User: I have a nanobody and its target, a PepSY domain-containing protein from Hyphomicrobium.

Target: MHRLHRRCTFAAALFAMLAGGFAHADDVGPETAKRLLSEGRIKPLSEILDAVRSQVAGEMLEVELELEKTGYVYELKLLRPDGKVQEIEADAASGKILKIEDDD

Starting nanobody: EVQLVESGGGLVQPGGSLRLSCAASGRTSSLWAMGWFRQAPGKGRELVASIISFDDFTYYPDSVEGRFTISRDNAKRMVYLQMNSLRAEDTAVYYCAASEGWLSLRKVDYWGQGTQVTVSS

Predicted structure:
């Protein structure tokens, strides 16, 4: 599984297997994301990044869109100017930043 | 499988322009991101532009920002790189790239064959 698959398997498989929804994080593909965006059910990545950049400086290393039990979530990793990686989760429907973690 | 085929490379004078095209075929619905890398002789491949498959987010490194523009035509499954104000240091083989795994090109899953761009007077 590519980085999205490995991350989904690592995080989502542990919790999805417990909940019986093993493939939840792997259900979102690019065509589904396009439809969700056109229907207004998720916000564009550019809007999410604008919100994140107001709080976190850095260059985007990774971004994923996943379906969690709570809804669609953008998961981002940013490389800060000091060389450390910061992990961010944002609610894809609202654009609200849900979590910011330093990866020291 | 996904196949990427570049076209539009060639010889151009400094200050000139070229437009590269990348035709994507196969199971392209699995792609999150597409873009362009370049490789000058004796150097590694470097990203010069990327675009997200489902929205208009684009990224450019400082070395080309303001001179290069990536765009896409979803109906034709095409990605383009408009290169303006070309300089000798832009001479390289340009590769189309795509990712299945990420909304970025940090990990590339598919490469095109490359198209040569030479900027020389």
């Amino acid at each position: 599984m590519h980085r999205l698959h490995r991350r989904c398997t690592f995080a989502a498989a542990l919790f999805a297997m417990l909940a019986g929804g093993f493939a939840h994080a792997d259900d979102v593909g690019p065509e589904t994301a396009k439809r969700l965006l056109s229907e207004g059910r998720i916000k564009p990545l550019s809007e999410i990044l604008d919100a994140v950049r107001s709080q976190v400086a850095g260059e985007m290393l990774e971004v994923e869109l996943e379906l969690e039990k709570t809804g669609y979530v953008y998961e981002l990793k940013l490389l800060r100017p000091d060389g450390k990686v910061q992990e961010i989760e944002a609610d894809a429907a609202s654009g609200k930043i849900l979590k910011i973690e330093d990866d020291d | 499988e996904v196949q990427l085929v570049e076209s539009g490379g060639g010889l151009v004078q400094p200050g000139g322009s070229l437009r590269l095209s990348c035709a994507a075929s196969g199971r392209t619905s699995s792609l999150w991101a597409m873009g362009w890398f370049r490789q000058a002789p004796g150097k590694g491949r470097e990203l010069v532009a990327s675009i997200i498959s489902f929205d208009d987010f684009t990224y450019y490194p400082d070395s080309v920002e303001g001179r290069f523009t990536i765009s896409r035509d979803n109906a034709k499954r095409m990605v383009y790189l408009q290169m303006n104000s070309l300089r000798a240091e832009d001479t390289a083989v340009y590769y189309c790239a795509a990712s299945e795994g990420w909304l970025s090109l940090r990990k590339v899953d598919y490469w095109g064959q490359g198209t040569q761009v030479t900027v020389s007077s």

How does it sit?

Expert: All structures and outcomes here come from computation, not measurement. Numbering runs sequentially along each chain, without an antibody scheme.

In the binder's CDR1, Trp32 rests against target Val28, Gly29, Pro30, Ala33 and Leu65. CDR2 covers a helical surface: Phe54 meets target Ala33 and Lys34, Ile52 touches Leu45, Asp55 hydrogen-bonds to Leu45's backbone, and Phe57 lies against Leu45, Ser46, Leu49 and Met60. In CDR3, Trp102, Leu103 and Arg106 follow the target from Leu61 to Glu64, with Arg106 salt-bridged to Glu62.

User: Would a mutant with F57N and E100R beat the starting design at binding?

Expert: Probably not; it is predicted to fall short, and no reliable pose emerges. Binder Glu100 has no steady contact to lose, whereas Phe57 covers target Leu45, Leu49 and Met60. Small, polar asparagine may suit that greasy patch poorly, though either swap could be responsible.

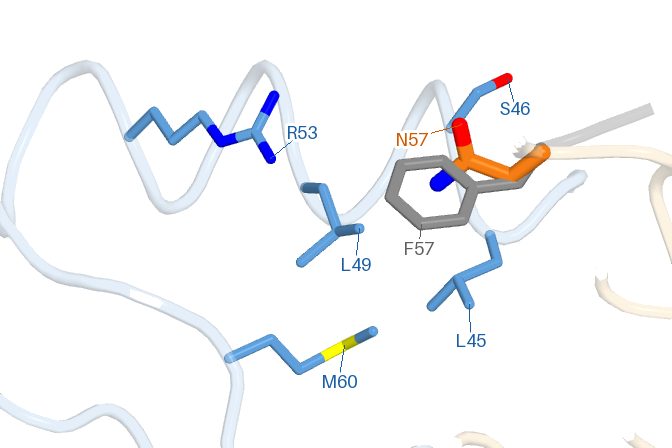
F57N overlaid on the earlier pose near target Leu45, Leu49 and Met60, with the old side chain gray, the new one orange and target residues blue. In every panel, a dashed line is a polar contact in that particular model; only those that persist from model to model count as bonds in the text.

User: Does combining L31I, F57G, Y59R and L103F lose or gain affinity?

Expert: It loses predicted affinity, and its placement is uncertain. Binder Leu31 and Tyr59 only graze the target. Glycine removes the ring at 57, and phenylalanine adds bulk where Leu103 meets target Val63 and Glu64, so those swaps are the likelier causes.

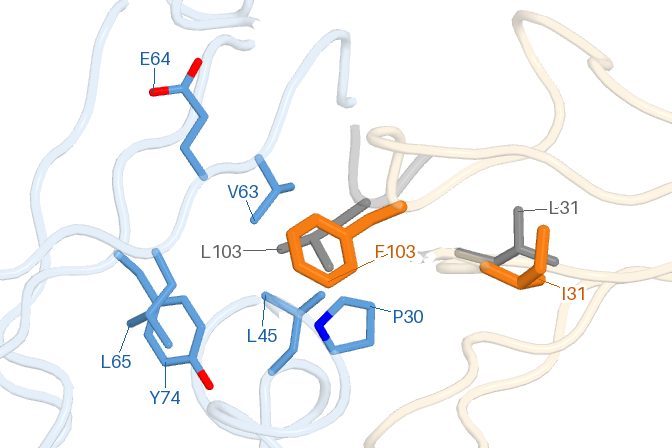
L103F and L31I with target Pro30, Val63 and Glu64.

User: Are S30P, W32T, F57I and L103F together bad news for binding?

Expert: Yes, predicted binding suffers, with no dependable pose. The binder gives up its rings at 32 and 57, and shorter, branched side chains probably cover less of the target. Proline may also constrain CDR1, but these effects cannot be separated.

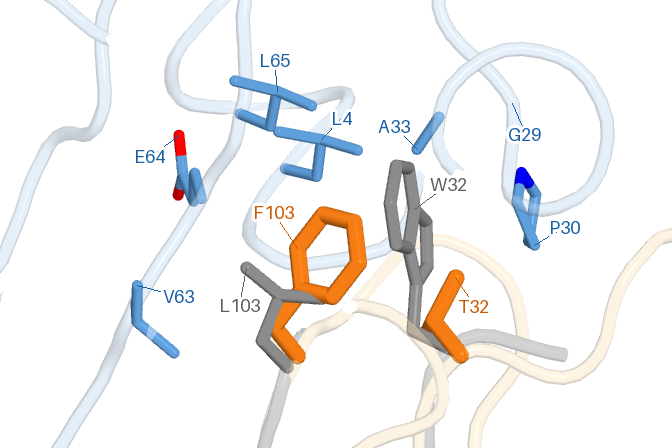
L103F and W32T overlaid on the earlier pose near target Pro30, Ala33 and Val63.

User: Would F57Y with W102L strengthen the grip?

Expert: Yes, modelled binding strengthens, making this the best design so far. The pose shifts. Binder Tyr57 keeps a ring against target Leu45, Ser46 and Leu49, though it leaves Met60. Leu102 touches Glu64 as well as tryptophan's old partner, Glu62. A slimmer side chain may settle more easily along the strand, but neither swap is tested alone.

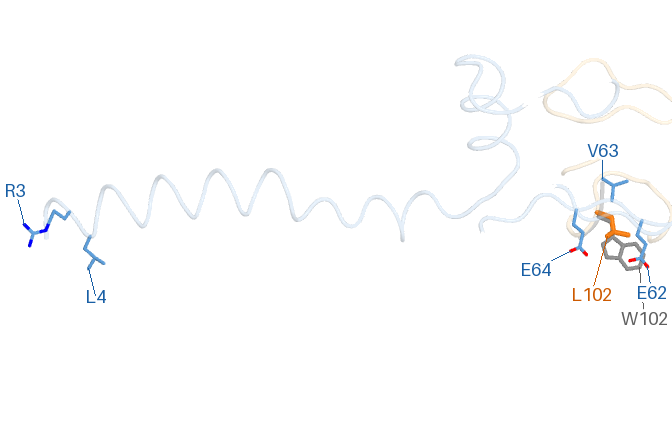
W102L with target Glu62, Val63 and Glu64.

User: Imagine changing the best design so far only by A33S. How would affinity compare?

Expert: Predicted affinity is comparable, so the swap is not kept. Neither alanine nor serine at binder position 33 steadily touches the target. Elsewhere, binder Ser29 settles against target Glu31 while Phe54 leaves Leu37.

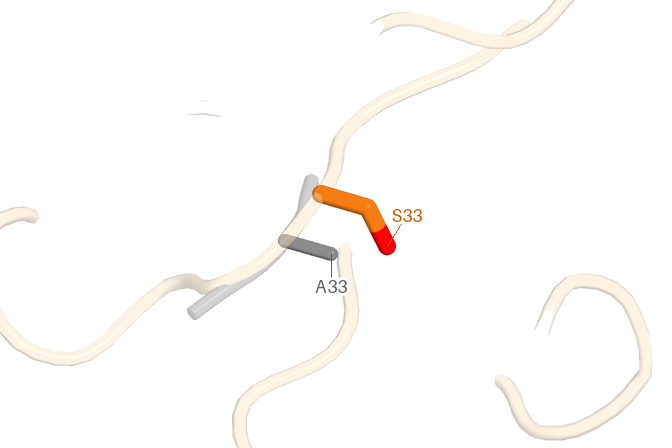
A33S, with no target residue close enough to be drawn.

User: Would a mutant with S29I and W32R beat the best design so far?

Expert: Probably not; it is predicted to fall far short, without a trustworthy pose. Binder Ser29 only brushes the target, but Trp32 covers the largely nonpolar stretch around Pro30. Replacing that broad ring with a flexible, charged chain is the likelier cause.

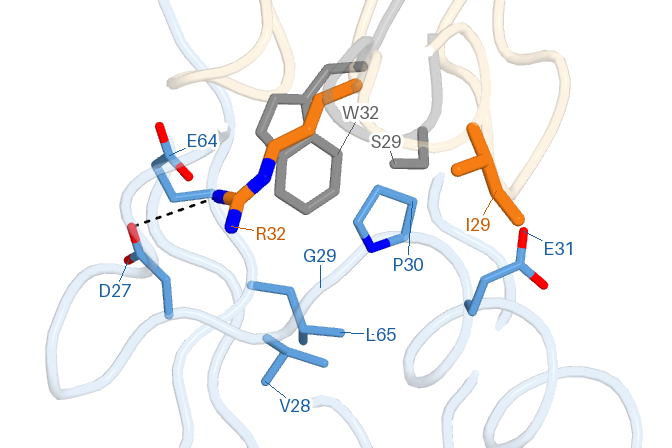
W32R and S29I with target Val28, Gly29, Pro30 and Glu31.

User: Does F54K lose or gain affinity?

Expert: It loses a great deal of predicted affinity, and the model cannot place it reliably. Binder Phe54 lies against target Ala33, Lys34 and Leu37. Lysine probably gives up that hydrophobic fit while bringing a positive charge near Lys34.

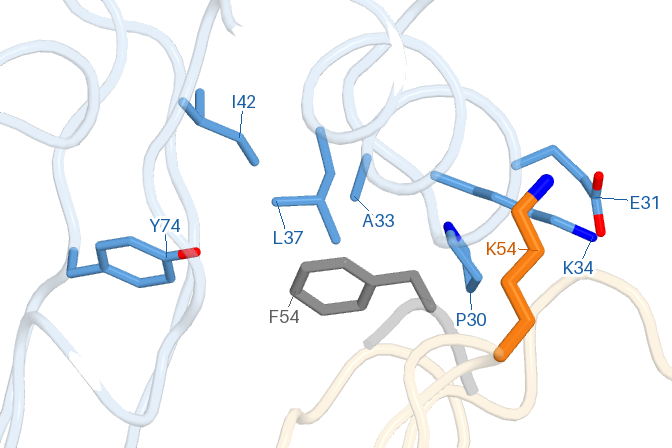
F54K overlaid on the earlier pose near target Ala33, Lys34 and Leu37.

User: Is D55L bad news?

Expert: Yes, predicted binding suffers badly, leaving no convincing pose. Binder Asp55 hydrogen-bonds to the backbone of target Leu45. A leucine side chain cannot do that, and may leave a backbone group covered without a partner.

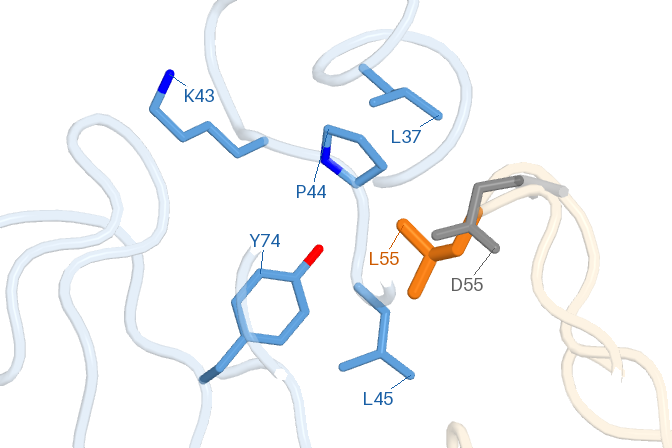
D55L overlaid on the earlier pose near target Pro44 and Leu45.

User: Would S29H, S53T, G101Y and S104F together tighten the grip?

Expert: Yes, modelled binding strengthens greatly, and all four swaps carry forward. Binder Ser104's hydrogen bond to the target's Leu61 backbone gives way to Phe104 nestling against Leu45 and Met60 through Val63. Binder Leu102 leaves Glu62 for Val63, where it also forms a backbone-to-backbone hydrogen bond.

Binder His29 rests on target Glu31, Thr53 only grazes Pro30, and Tyr101 has no steady partner. The gain comes despite binder Ile52 loosening from Leu45, Phe54 leaving Leu37, and Arg72 approaching the like-charged Lys34. Filling the space between helix and strand is a plausible explanation, although no swap is isolated.

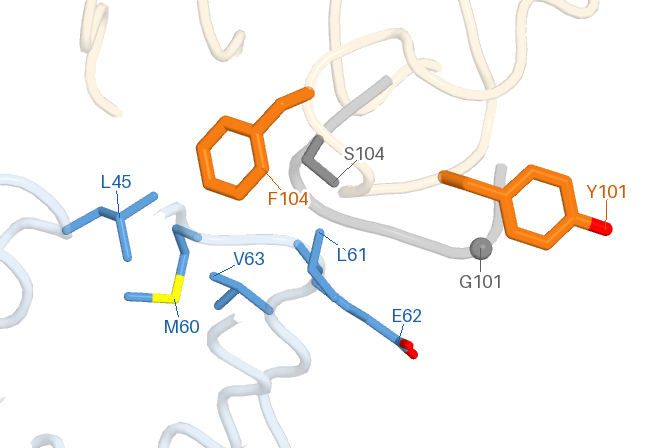
S104F and G101Y with target Leu45, Met60, Leu61 and Val63.

User: Suppose the best design so far differs only by F104Y. How does affinity compare?

Expert: It is roughly unchanged in the prediction, and Phe104 stays. Tyrosine trades phenylalanine's contacts for packing against target Leu49 and a hydrogen bond to Arg53. Binder Phe54 and Asp55 pick up Leu37 and Pro44, while Arg106 loses its bond to Met60's backbone. Gains and losses seem to cancel.

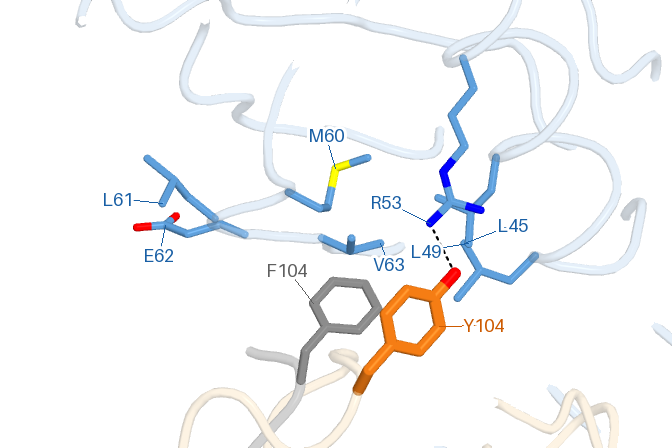
F104Y with target Leu45, Leu49, Arg53 and Met60.

User: Would a mutant with S30G, D55N, F104L and R106L come out ahead?

Expert: Probably not; predicted binding falls far short, and no clear pose forms. Binder Asp55 loses its charge and position 104 its ring. Leucine also cannot reproduce Arg106's salt bridge, now with target Glu59, or its side-chain hydrogen bonding along the strand. Any of these could contribute.

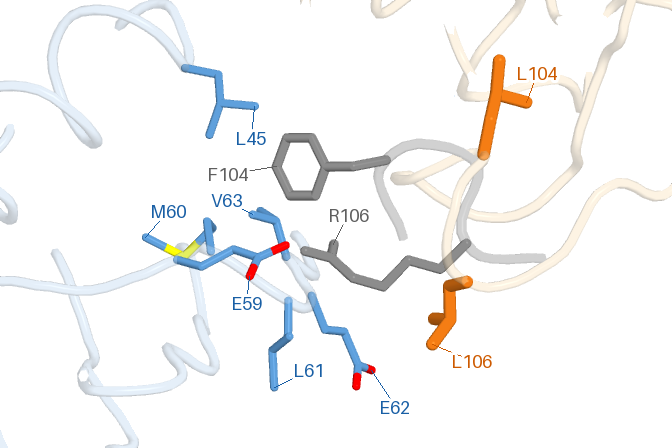
R106L and F104L overlaid on the earlier pose near target Leu45, Glu59 and Leu61.

User: Do S30G, Y57G, L103S and R106I together lose or gain affinity?

Expert: They lose predicted affinity, and the pose shifts. Binder Gly30 still just brushes target Pro30, but Gly57 forfeits tyrosine's contacts with Ser46 and Leu49 and its hydrogen bond to Arg53. Ser103 only skims the strand where leucine rests on Glu62. Ile106 retains Leu61 but loses arginine's salt bridge and backbone bonds. The cost may be shared.

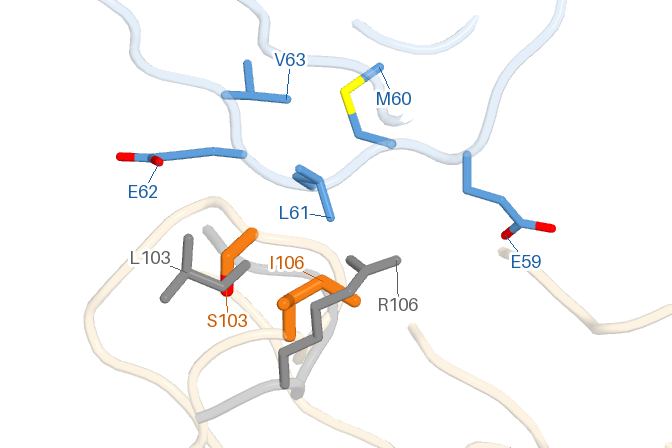
R106I and L103S with target Glu59, Leu61 and Glu62.

User: Is L31M bad news?

Expert: No, it is neutral in the prediction, and Leu31 stays. Both side chains only graze target Pro30, so this binder position probably contributes little directly.

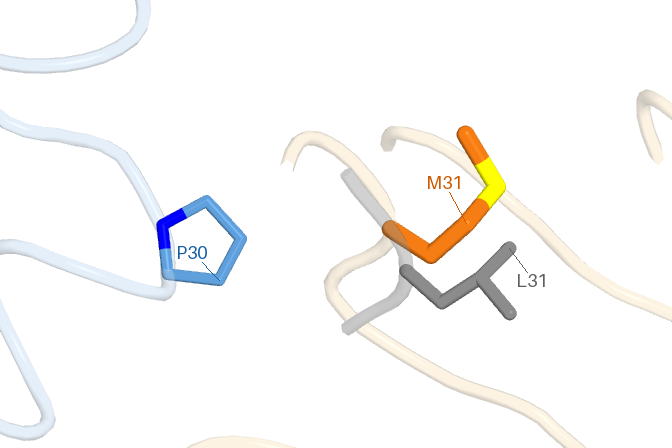
L31M with target Pro30.

User: Would H29Y with I52L strengthen the grip?

Expert: No, the modelled grip weakens. Binder Tyr29 meets target Glu31 as histidine does, and Leu52 presses more closely on Leu45 than isoleucine. However, binder Phe54 loses target Tyr74, and Arg106 loses its bond to Leu61's backbone. Leucine may nudge its neighbours out of place, though H29Y could also matter.

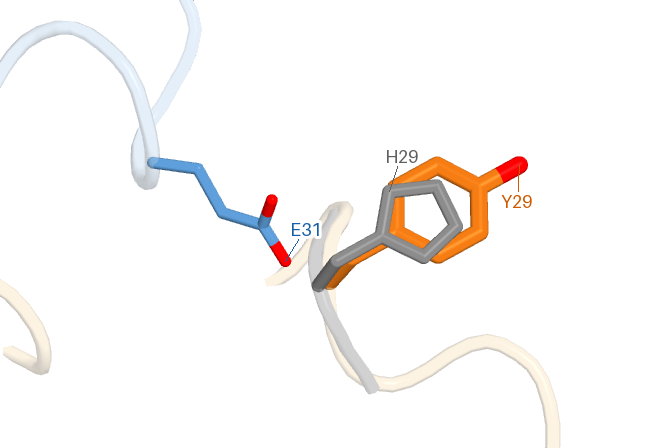
H29Y with target Glu31.

User: Imagine F54W as the only change. How would affinity compare?

Expert: Predicted affinity is much lower. Tryptophan keeps phenylalanine's contacts with target Ala33, Lys34, Leu45 and Tyr74 and adds Leu37 and Ile42, while binder Arg106 loses its Leu61 backbone bond. These contacts do not explain so large a drop, though the bigger ring may crowd the site.

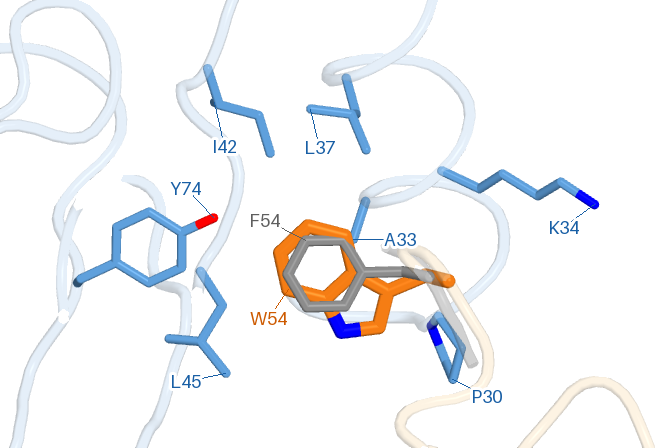
F54W with target Ala33, Lys34, Leu37, Ile42, Leu45 and Tyr74.

User: Would an I52V mutant beat the best design so far?

Expert: Most likely, yes; predicted binding improves and the swap is kept. Valine, like isoleucine, only brushes target Leu45, but binder Asp55 now rests against Pro44. A smaller side chain may let CDR2 settle closer. Binder Arg106 loses its Leu61 backbone bond here too, so that loss is a weak explanation for the earlier drops.

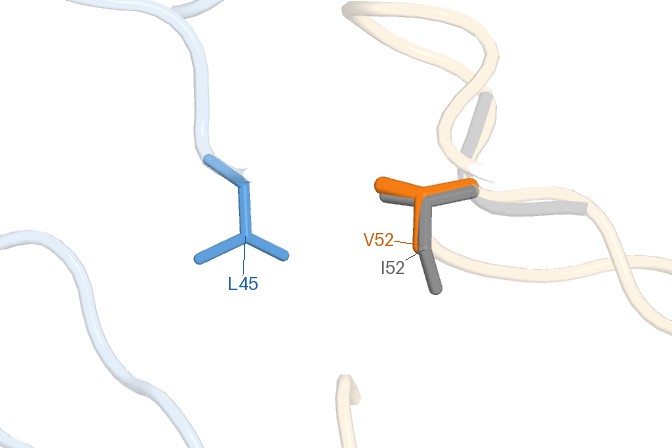
I52V with target Leu45.

User: Does D55T with R106K lose or gain affinity?

Expert: It loses much predicted affinity, and the pose shifts. Binder Thr55 merely grazes target Leu37, giving up aspartate's Pro44 contact and Leu45 backbone bond. Lys106 forms a salt bridge with Glu62 instead of Glu59. Binder Phe54 also leaves Leu45 and Tyr74, and Tyr57 loses Arg53. Losing the aspartate may unseat CDR2, although the lysine could contribute.

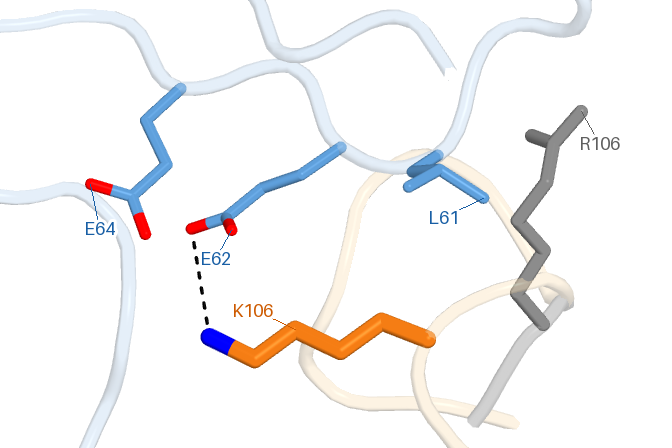
R106K with target Leu61, Glu62 and Glu64, the old binder overlaid on the new pose.

User: Which design is best overall?

Expert: The one carrying S29H, I52V, S53T, F57Y, G101Y, W102L and S104F. It is predicted to bind far better than the start, with moderate confidence in its interface.

Final nanobody: EVQLVESGGGLVQPGGSLRLSCAASGRTHSLWAMGWFRQAPGKGRELVASIVTFDDYTYYPDSVEGRFTISRDNAKRMVYLQMNSLRAEDTAVYYCAASEYLLFLRKVDYWGQGTQVTVSS

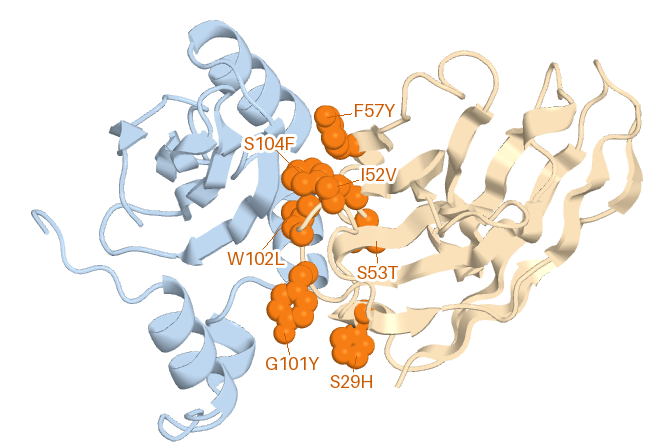
The whole final complex, with the target pale blue, the binder pale orange and side chains that differ from the start as orange spheres.

User: What does this target want from a binder?

Expert: The predictions favor hydrophobic cover around target Leu45, held in place by specific polar bonds. The clearest preferences are binder Phe54 against target Ala33, Lys34 and Tyr74, Asp55 at Leu45's backbone, and valine over isoleucine at 52. Phenylalanine and tyrosine do about equally well at 104.

Evidence from combined swaps also favors binder Trp32 over target Pro30, Tyr57 against Leu49 and Arg53, Leu102 bonded backbone to backbone with Val63, and Arg106 paired with Glu59. Conservative swaps at binder positions 31 and 33 change little.

The predictions argue against removing the rings at 32 and 57, putting lysine or tryptophan at 54, or replacing Asp55 or Arg106. Extra contacts alone do not ensure better predicted binding: size and fit appear to matter more.